Binder design against an SRPBCC family protein

The target is an SRPBCC family protein from Microbacteriaceae.

Target sequence: MHTAERRIAVSPAVVVRVLSDARSLAAWNPALGPIRPADARVVVGRPYRTVIRGFLPAVVTFTRVDETAVEYRLEGAGAQETGRWLIDRTADGASVVTHAFEHAGALLVVFRRAFVLVADWRLERLDHEARALVA

Starting minibinder sequence: SSIDYLEFYLFIQKLLLNDPREALKDPNITKEVVKEAAKEMSEEVIKELLIVLKNLQKKYPDNELVKSVIKEVEKGLKKKEKENAKKKKKKKN

In silico complex, binder last:
Amino acid sequence: MHTAERRIAVSPAVVVRVLSDARSLAAWNPALGPIRPADARVVVGRPYRTVIRGFLPAVVTFTRVDETAVEYRLEGAGAQETGRWLIDRTADGASVVTHAFEHAGALLVVFRRAFVLVADWRLERLDHEARALVA
Amino acid sequence: SSIDYLEFYLFIQKLLLNDPREALKDPNITKEVVKEAAKEMSEEVIKELLIVLKNLQKKYPDNELVKSVIKEVEKGLKKKEKENAKKKKKKKN
């Protein structure tokens, strides 16, 4: 399990908009290539095709999408991830976002130490994308 | 050796977290490095690694490093399968 937390100076609605826009996921999450179909808002249960790191075919399925949580499963052969983004509203209308993910499979477990900073990096990129959206 | 395993670990880390094209240029990945690293991995890990590497090969079909790595990992898998098959027969009998 990898986890990190970050305050992001935009509303939860903006955070969810970024996390659920299949047209732009690859722009801020470097693990993903372009997402197909390119829905402006992802549909829970719908398979979204991508290519991990430019070479490994995979499918993203979202299991929850609302202003308090976005949850997903990423399934590529030899590379499986389950993750979530938990979104708490602050008193001043900003967000505190917690990202957590875990890997399945013998290969990624061996390499788990390589991923220790990835949740922090993903949150930093989300923060920049979300703030750019409202700027 | 532990140095060989570390060199291979860093190679796979580049594939998984960075630009895979940088992994394809890694000067430290030799036949011996891959052979020794495969000894340290379980059969299950090697099988999943081969799936990843074969997809990498589909992307870069003419890359000689990828071909060489796959060949050595496949040799390592065959050795592991033979070793584990012998252990299984010994336990049953």
């Amino acid at each position: 399990m990898h986890t990190a937390e970050r305050r992001i100076a935009v509303s939860p609605a903006v955070v969810v908009r970024v996390l659920s826009d299949a047209r732009s996921l690859a722009a801020w999450n470097p693990a993903l290539g372009p997402i197909r179909p390119a829905d402006a808002r992802v549909v829970v249960g719908r398979p979204y095709r991508t290519v991990i790191r430019g070479f490994l075919p995979a499918v993203v399925t979202f299991t929850r999408v609302d202003e308090t949580a976005v949850e997903y499963r990423l399934e590529g052969a030899g590379a499986q991830e389950t993750g979530r983004w938990l979104i708490d509203r602050t008193a001043d209308g900003a967000s505190v976002v917690t990202h957590a993910f875990e890997h399945a499979g013998a290969l990624l477990v061996v390499f788990r130490r390589a991923f220790v900073l990835v949740a922090d990096w993903r949150l930093e990129r989300l923060d920049h994308e979300a703030r750019a959206l409202v700027a | 050796s532990s140095i060989d395993y570390l060199e291979f670990y860093l190679f796979i880390q580049k594939l998984l977290l960075n630009d895979p094209r940088e992994a394809l240029k890694d000067p430290n990945i030799t036949k011996e490095v891959v052979k020794e690293a495969a000894k340290e991995m379980s059969e299950e890990v090697i099988k999943e690694l081969l799936i990843v590497l074969k997809n990498l090969q589909k992307k870069y079909p003419d890359n000689e490093l990828v071909k060489s790595v796959i060949k050595e990992v496949e040799k390592g898998l065959k050795k592991k399968e033979k070793e584990n098959a012998k252990k299984k027969k010994k336990k049953k009998n």

All structures and binding outcomes here are computed predictions, not measurements.

Round 1. Problem: The starting binder is the reference, the best design so far. What follows from L to I at position 16 (helix 1) and P to L at position 20 (helix 2)? Solution: Predicted affinity decreases sharply. In the reference, L16 lies against target L108, F111 and F115, and P20 against target F55. The variant cannot be placed reliably, so hydrophobicity alone seems insufficient.

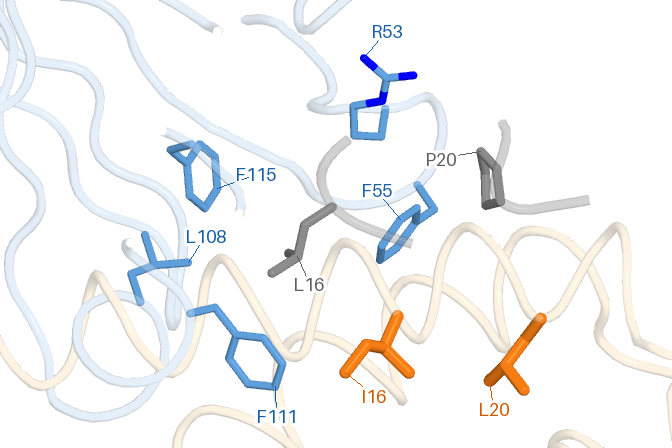
L to I at position 16 and P to L at position 20, overlaid on the reference near target F55, F111 and F115, with old side chains gray, new ones orange and target residues blue. Dashes in these pictures mark polar contacts in a single prediction; the description keeps to bonds found in a majority of the models.

Round 2. Problem: How does the binder fare with E to W at position 44 and V to H at position 52, both in helix 4? Solution: The modelled interface deteriorates greatly. E44 originally touches target A106, and V52 target F55. No dependable pose emerges; bulky tryptophan or polar histidine may fit these nonpolar surfaces poorly.

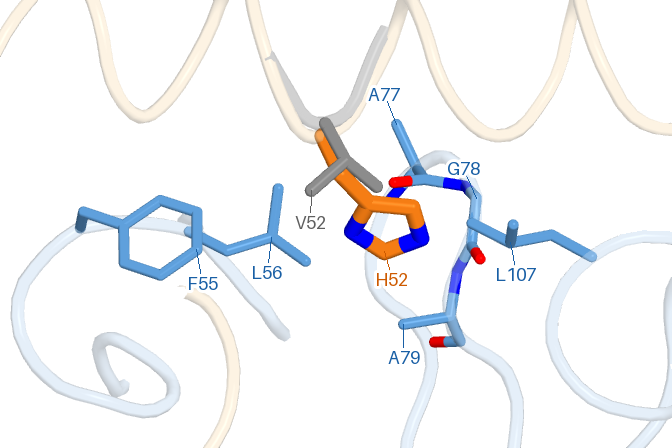
V to H at position 52, overlaid on the reference near target F55 and L107.

Round 3. Problem: What do L to Y at position 17 (helix 1) and L to F at position 56 (helix 4) do? Solution: The pair is computed to be strongly unfavorable. Y17 keeps the backbone hydrogen bond to target R53 but trades target A114 and F115 for V118 and W121. Binder F56 still meets target F55. Binder F8 gains target F111 and binder Y9 gains target R113, while binder L16 loses target L108 and F111. The larger rings may disturb the fit.

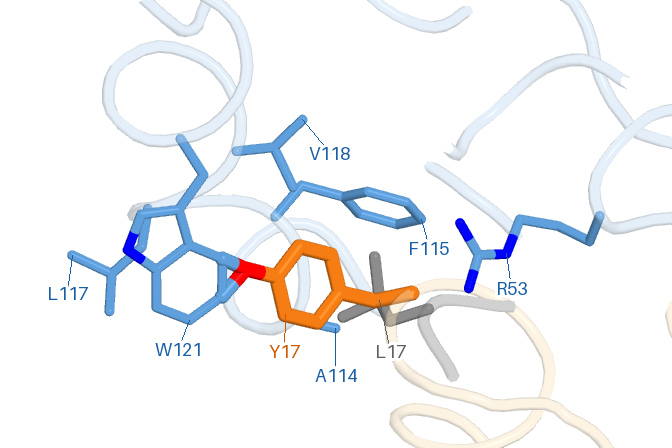
L to Y at position 17, with target R53, F115, V118 and W121.

Round 4. Problem: Helix 4 receives E to L at position 48 and V to I at position 52. What happens? Solution: Predicted affinity decreases steeply, and the pose becomes uncertain. Binder E48 hydrogen-bonds to the backbone of target A106 and L107, which a leucine side chain cannot do. Isoleucine might also crowd target F55.

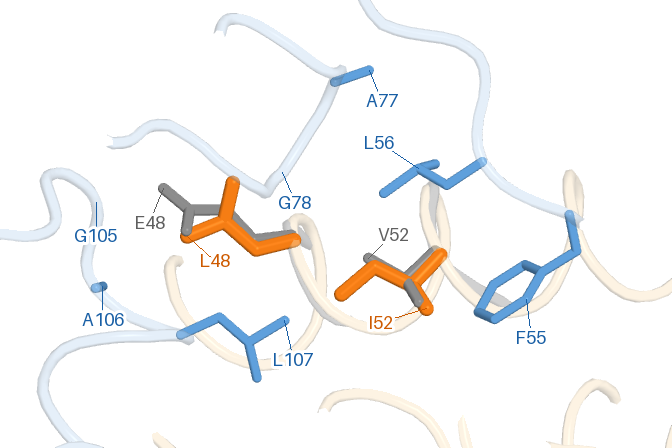
E to L at position 48 and V to I at position 52, overlaid on the reference near target F55, A106 and L107.

Round 5. Problem: What comes of Y to G at position 9 (helix 1) with E to I at position 48? Solution: The modelled interface deteriorates severely, leaving no trustworthy pose. Glycine removes the ring resting on target F111 and tends to destabilize helices, while isoleucine offers no polar group to the target backbone.

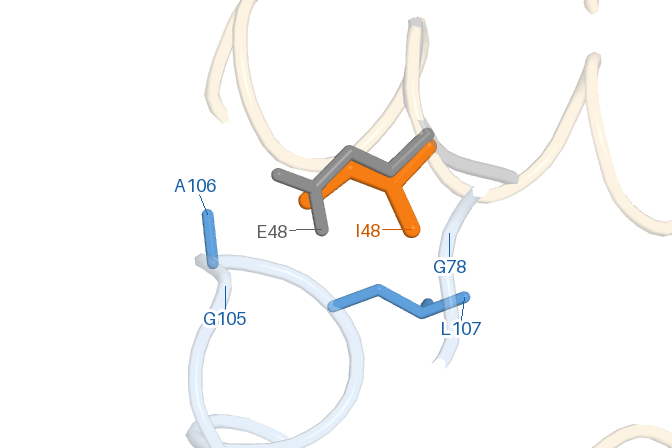
E to I at position 48, overlaid on the reference near target A106 and L107.

Round 6. Problem: How do L to K at position 16 and V to L at position 45 (helix 4) compare with the reference? Solution: They are computed to be highly unfavorable, with no reliable placement. Lysine brings charge to the site facing target L108, F111 and F115. Leucine may be too long where V45 meets target A106, L107 and V110.

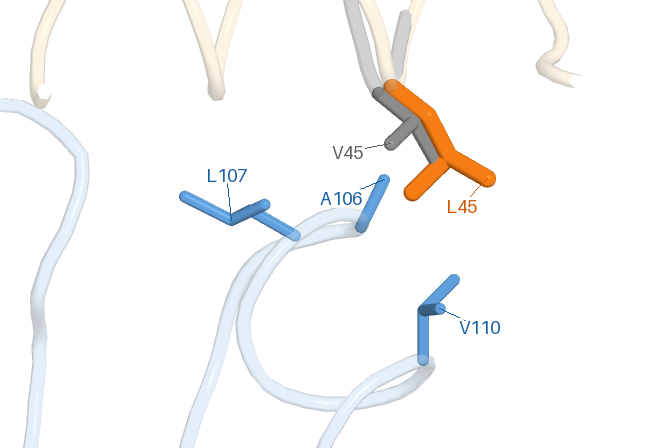
V to L at position 45, overlaid on the reference near target A106, L107 and V110.

Round 7. Problem: What is the effect of N to Y at position 55 and L to F at position 56, neighbors in helix 4? Solution: A large decrease in affinity is predicted. In the reference, binder N55 touches target L56 and P57, and binder L56 touches target F55. The variant's pose is unresolved; adjacent rings may overcrowd this strand.

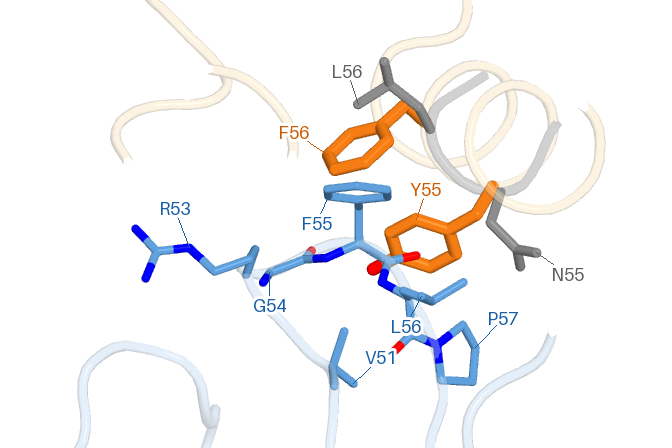
N to Y at position 55 and L to F at position 56, overlaid on the reference near target F55, L56 and P57.

Round 8. Problem: And N to M at position 55 with L to Y at position 56? Solution: The modelled interface deteriorates markedly, without a credible pose. Every aromatic tried at binder position 56 accompanies a large loss, suggesting limited room beside target F55, though none is tested alone.

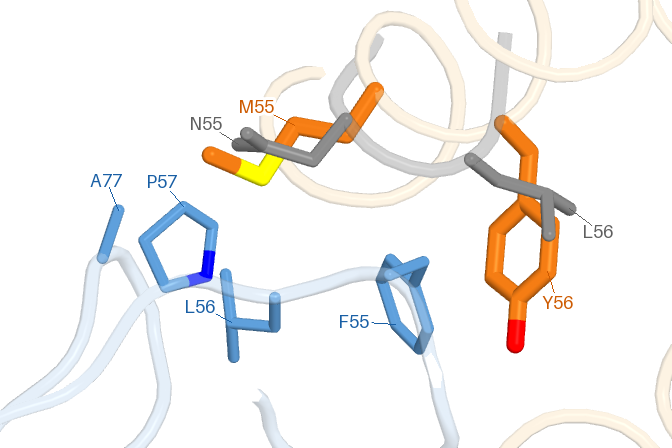
N to M at position 55 and L to Y at position 56, with target F55, L56 and P57.

Round 9. Problem: What results from Y to Q at position 9 and E to I at position 48? Solution: Predicted affinity decreases heavily, and placement is doubtful. Glutamine suits helices better than glycine but also lacks a ring for target F111. Isoleucine again cannot hydrogen-bond to target A106 and L107.

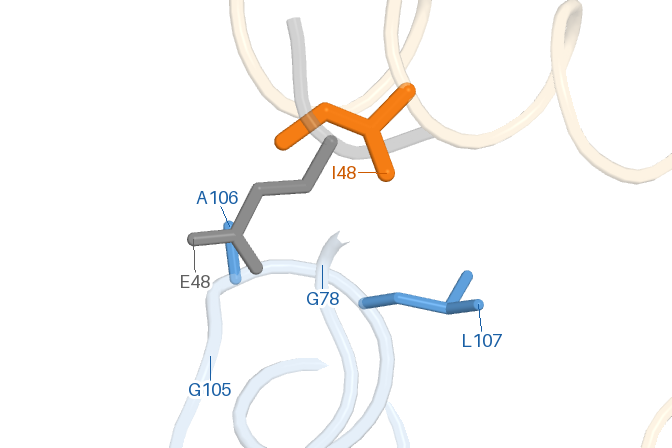
E to I at position 48, with target G105, A106 and L107.

Round 10. Problem: How does the design respond to L to V at position 17 and K to R at position 59 (helix 4)? Solution: Predicted affinity increases, and this variant becomes the reference. V17 retains the backbone bond to target R53 and contact with A114 and F115, adding V118 and W121. R59 stays against target F55. Binder F8 gains target F111, binder Y9 hydrogen-bonds to the backbone of target F111 and R113, and binder L16 loses target L108 and F111. Round 3 shows similar shifts, so keeping A114 and F115 may matter, but arginine could also contribute.

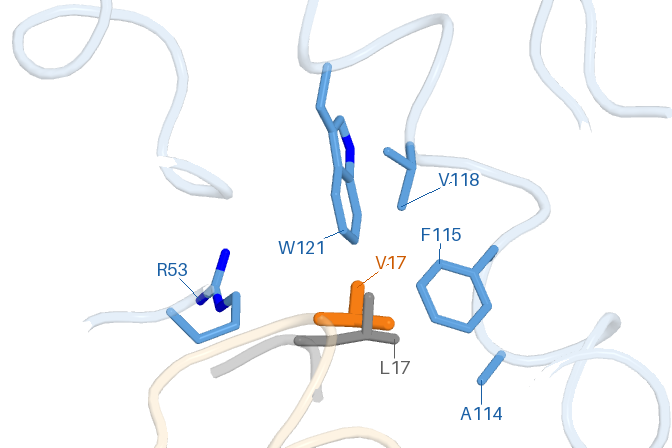
L to V at position 17, with target A114, F115, V118 and W121.

Round 11. Problem: What happens with L to E at position 16 and P to I at position 20? Solution: The combination is computed to be very unfavorable and yields no convincing pose. Glutamate puts charge beside target F115, plausibly at a cost, and isoleucine replaces the rigid proline lying against target R53 and F55.

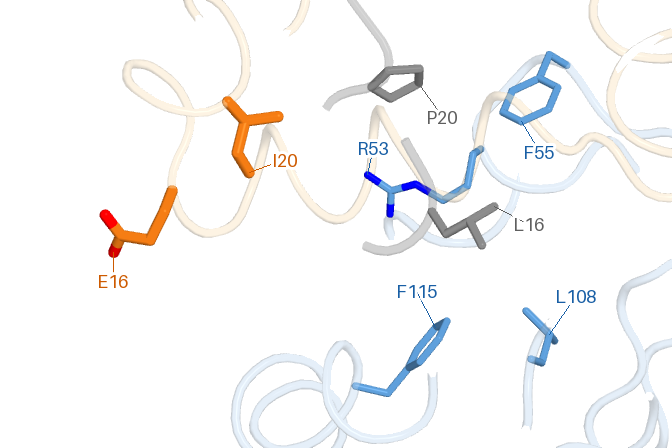
L to E at position 16 and P to I at position 20, overlaid on the reference near target R53, F55 and F115.

Round 12. Problem: Helix 1 takes Y to F at position 9 and Q to S at position 13. What is the outcome? Solution: Predicted affinity is essentially unchanged, and the reference stands. F9 still contacts target F111, R113 and A114 without tyrosine's hydrogen bonds, suggesting the ring matters more than the hydroxyl. S13 loses glutamine's bond to the target A114 backbone and only grazes that residue. Binder L16 gains a backbone bond to target R53.

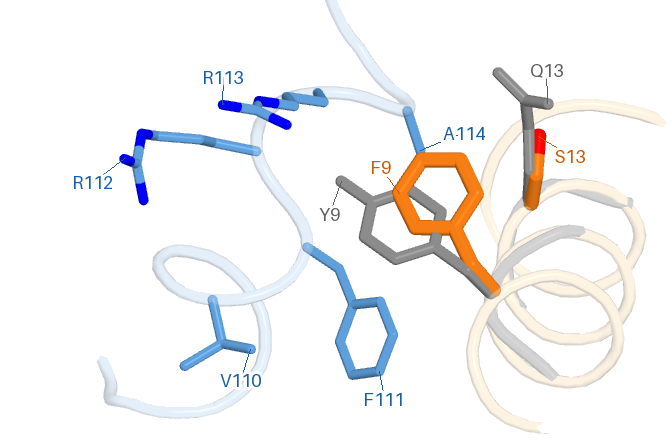
Y to F at position 9 and Q to S at position 13, with target F111, R113 and A114.

Round 13. Problem: What about Y to F at position 9 with M to L at position 41, in a loop? Solution: The modelled interface improves, and both substitutions enter the reference. F9 behaves as in round 12, and L41, like methionine, touches target F111. The contacts do not explain the gain; leucine's fit or retaining binder Q13 could account for the difference from round 12.

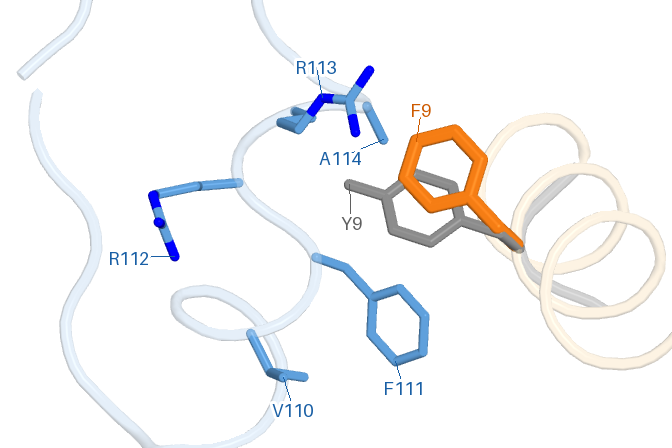
Y to F at position 9, with target F111, R113 and A114.

Round 14. Problem: How do L to F at position 15 (helix 1) and V to I at position 45 fare? Solution: Predicted affinity decreases drastically, with no secure pose. L15 adjoins target F55, and V45 target A106, L107 and V110. Both replacements are larger and may overfill these sites.

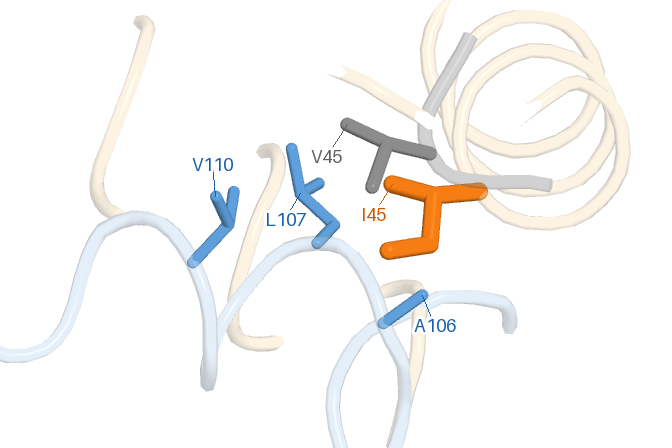
V to I at position 45, overlaid on the reference near target A106, L107 and V110.

Round 15. Problem: What follows from F to D at position 9 and I to L at position 12, both in helix 1? Solution: The modelled interface deteriorates sharply, and the pose is unreliable. Both original residues contact target F111. Swapping a ring for a charge seems the likelier cause, although leucine's different branching may contribute.

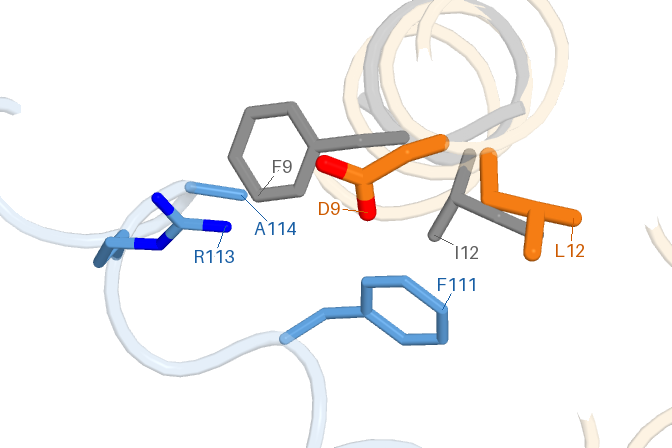
F to D at position 9 and I to L at position 12, with target F111, R113 and A114.

Round 16. Problem: What do P to Y at position 20 and E to M at position 44 bring? Solution: The result is computed to be strongly unfavorable, with placement unresolved. E44 only brushes target A106, so suspicion falls on losing the compact proline beside target R53 and F55.

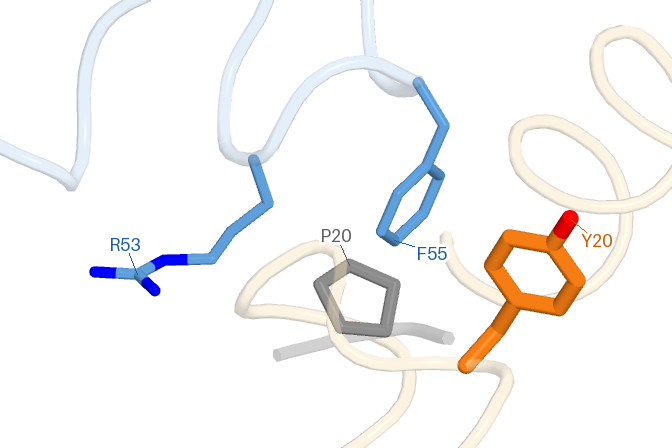
P to Y at position 20, overlaid on the reference near target R53 and F55.

Round 17. Problem: What is the effect of E to D at position 48 and N to H at position 55? Solution: The pair is computed to be roughly neutral and is not retained. Shorter D48 loses packing against target G105 and A106 but still hydrogen-bonds to the A106 and L107 backbone. H55 preserves contact with target L56 and P57.

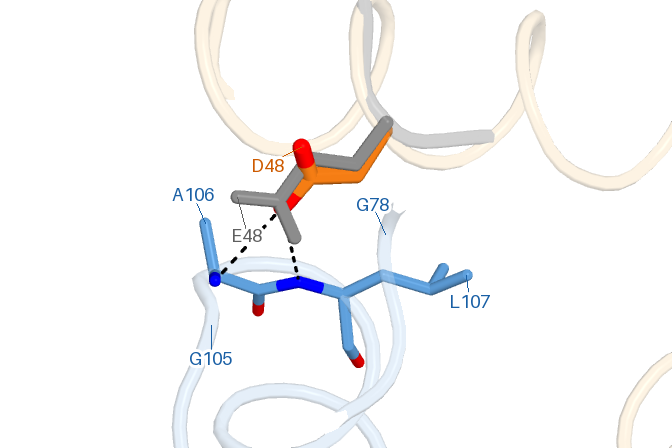
E to D at position 48, with target G78, A106 and L107.

Round 18. Problem: How does the binder fare with I to M at position 12 and E to Q at position 48? Solution: Predicted affinity holds about steady, so the reference remains. M12 still meets target F111, and binder L16 regains target L108. Q48 loses target G78 but keeps the bonds to the A106 and L107 backbone, suggesting that hydrogen bonding matters more than charge.

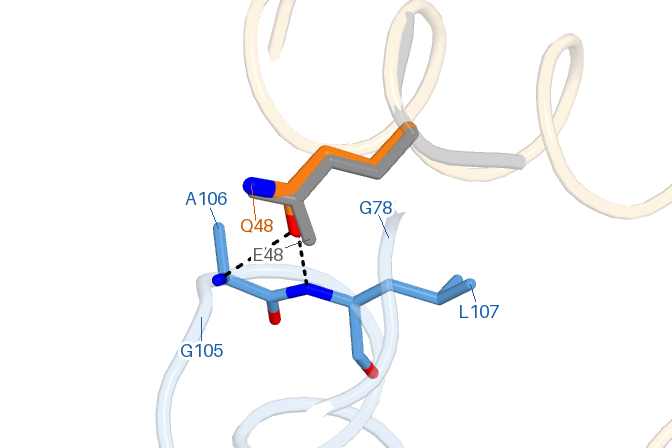
E to Q at position 48, with target G105, A106 and L107.

The best design comes from round 13 and carries Y to F at position 9, L to V at position 17, M to L at position 41 and K to R at position 59. Its modelled interface is confident and greatly improved over the start.

Final sequence: SSIDYLEFFLFIQKLLVNDPREALKDPNITKEVVKEAAKELSEEVIKELLIVLKNLQKRYPDNELVKSVIKEVEKGLKKKEKENAKKKKKKKN

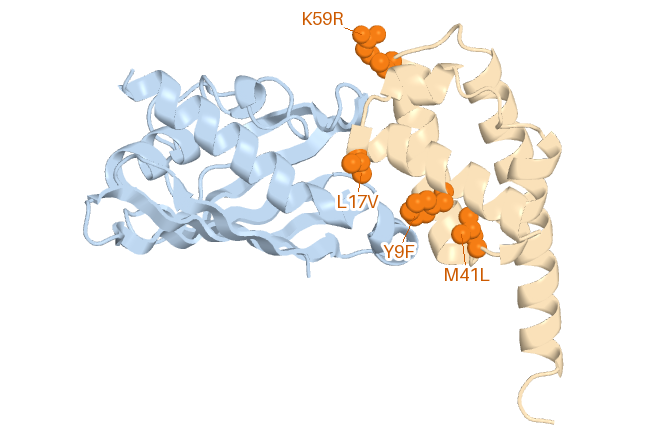
The final complex, with target pale blue, binder pale orange and side chains that differ from the start as orange spheres.

The predictions favor closely fitting hydrophobic side chains around target F111 and F115: an aromatic at binder position 9, isoleucine or methionine at 12, leucine at 16 and 41, and valine at 17, whose backbone bonds to target R53. Target F55 is best served by binder L15, P20, V52, L56 and R59. Near target A106 and L107, the predictions favor valine at binder position 45 and a hydrogen-bond acceptor (E, D or Q) at 48. They disfavor charge at 9 or 16, nonpolar residues at 48, replacing P20, and extra bulk at 15, 17, 45, 52 or 56. Because substitutions come in pairs, each single-position preference remains an inference.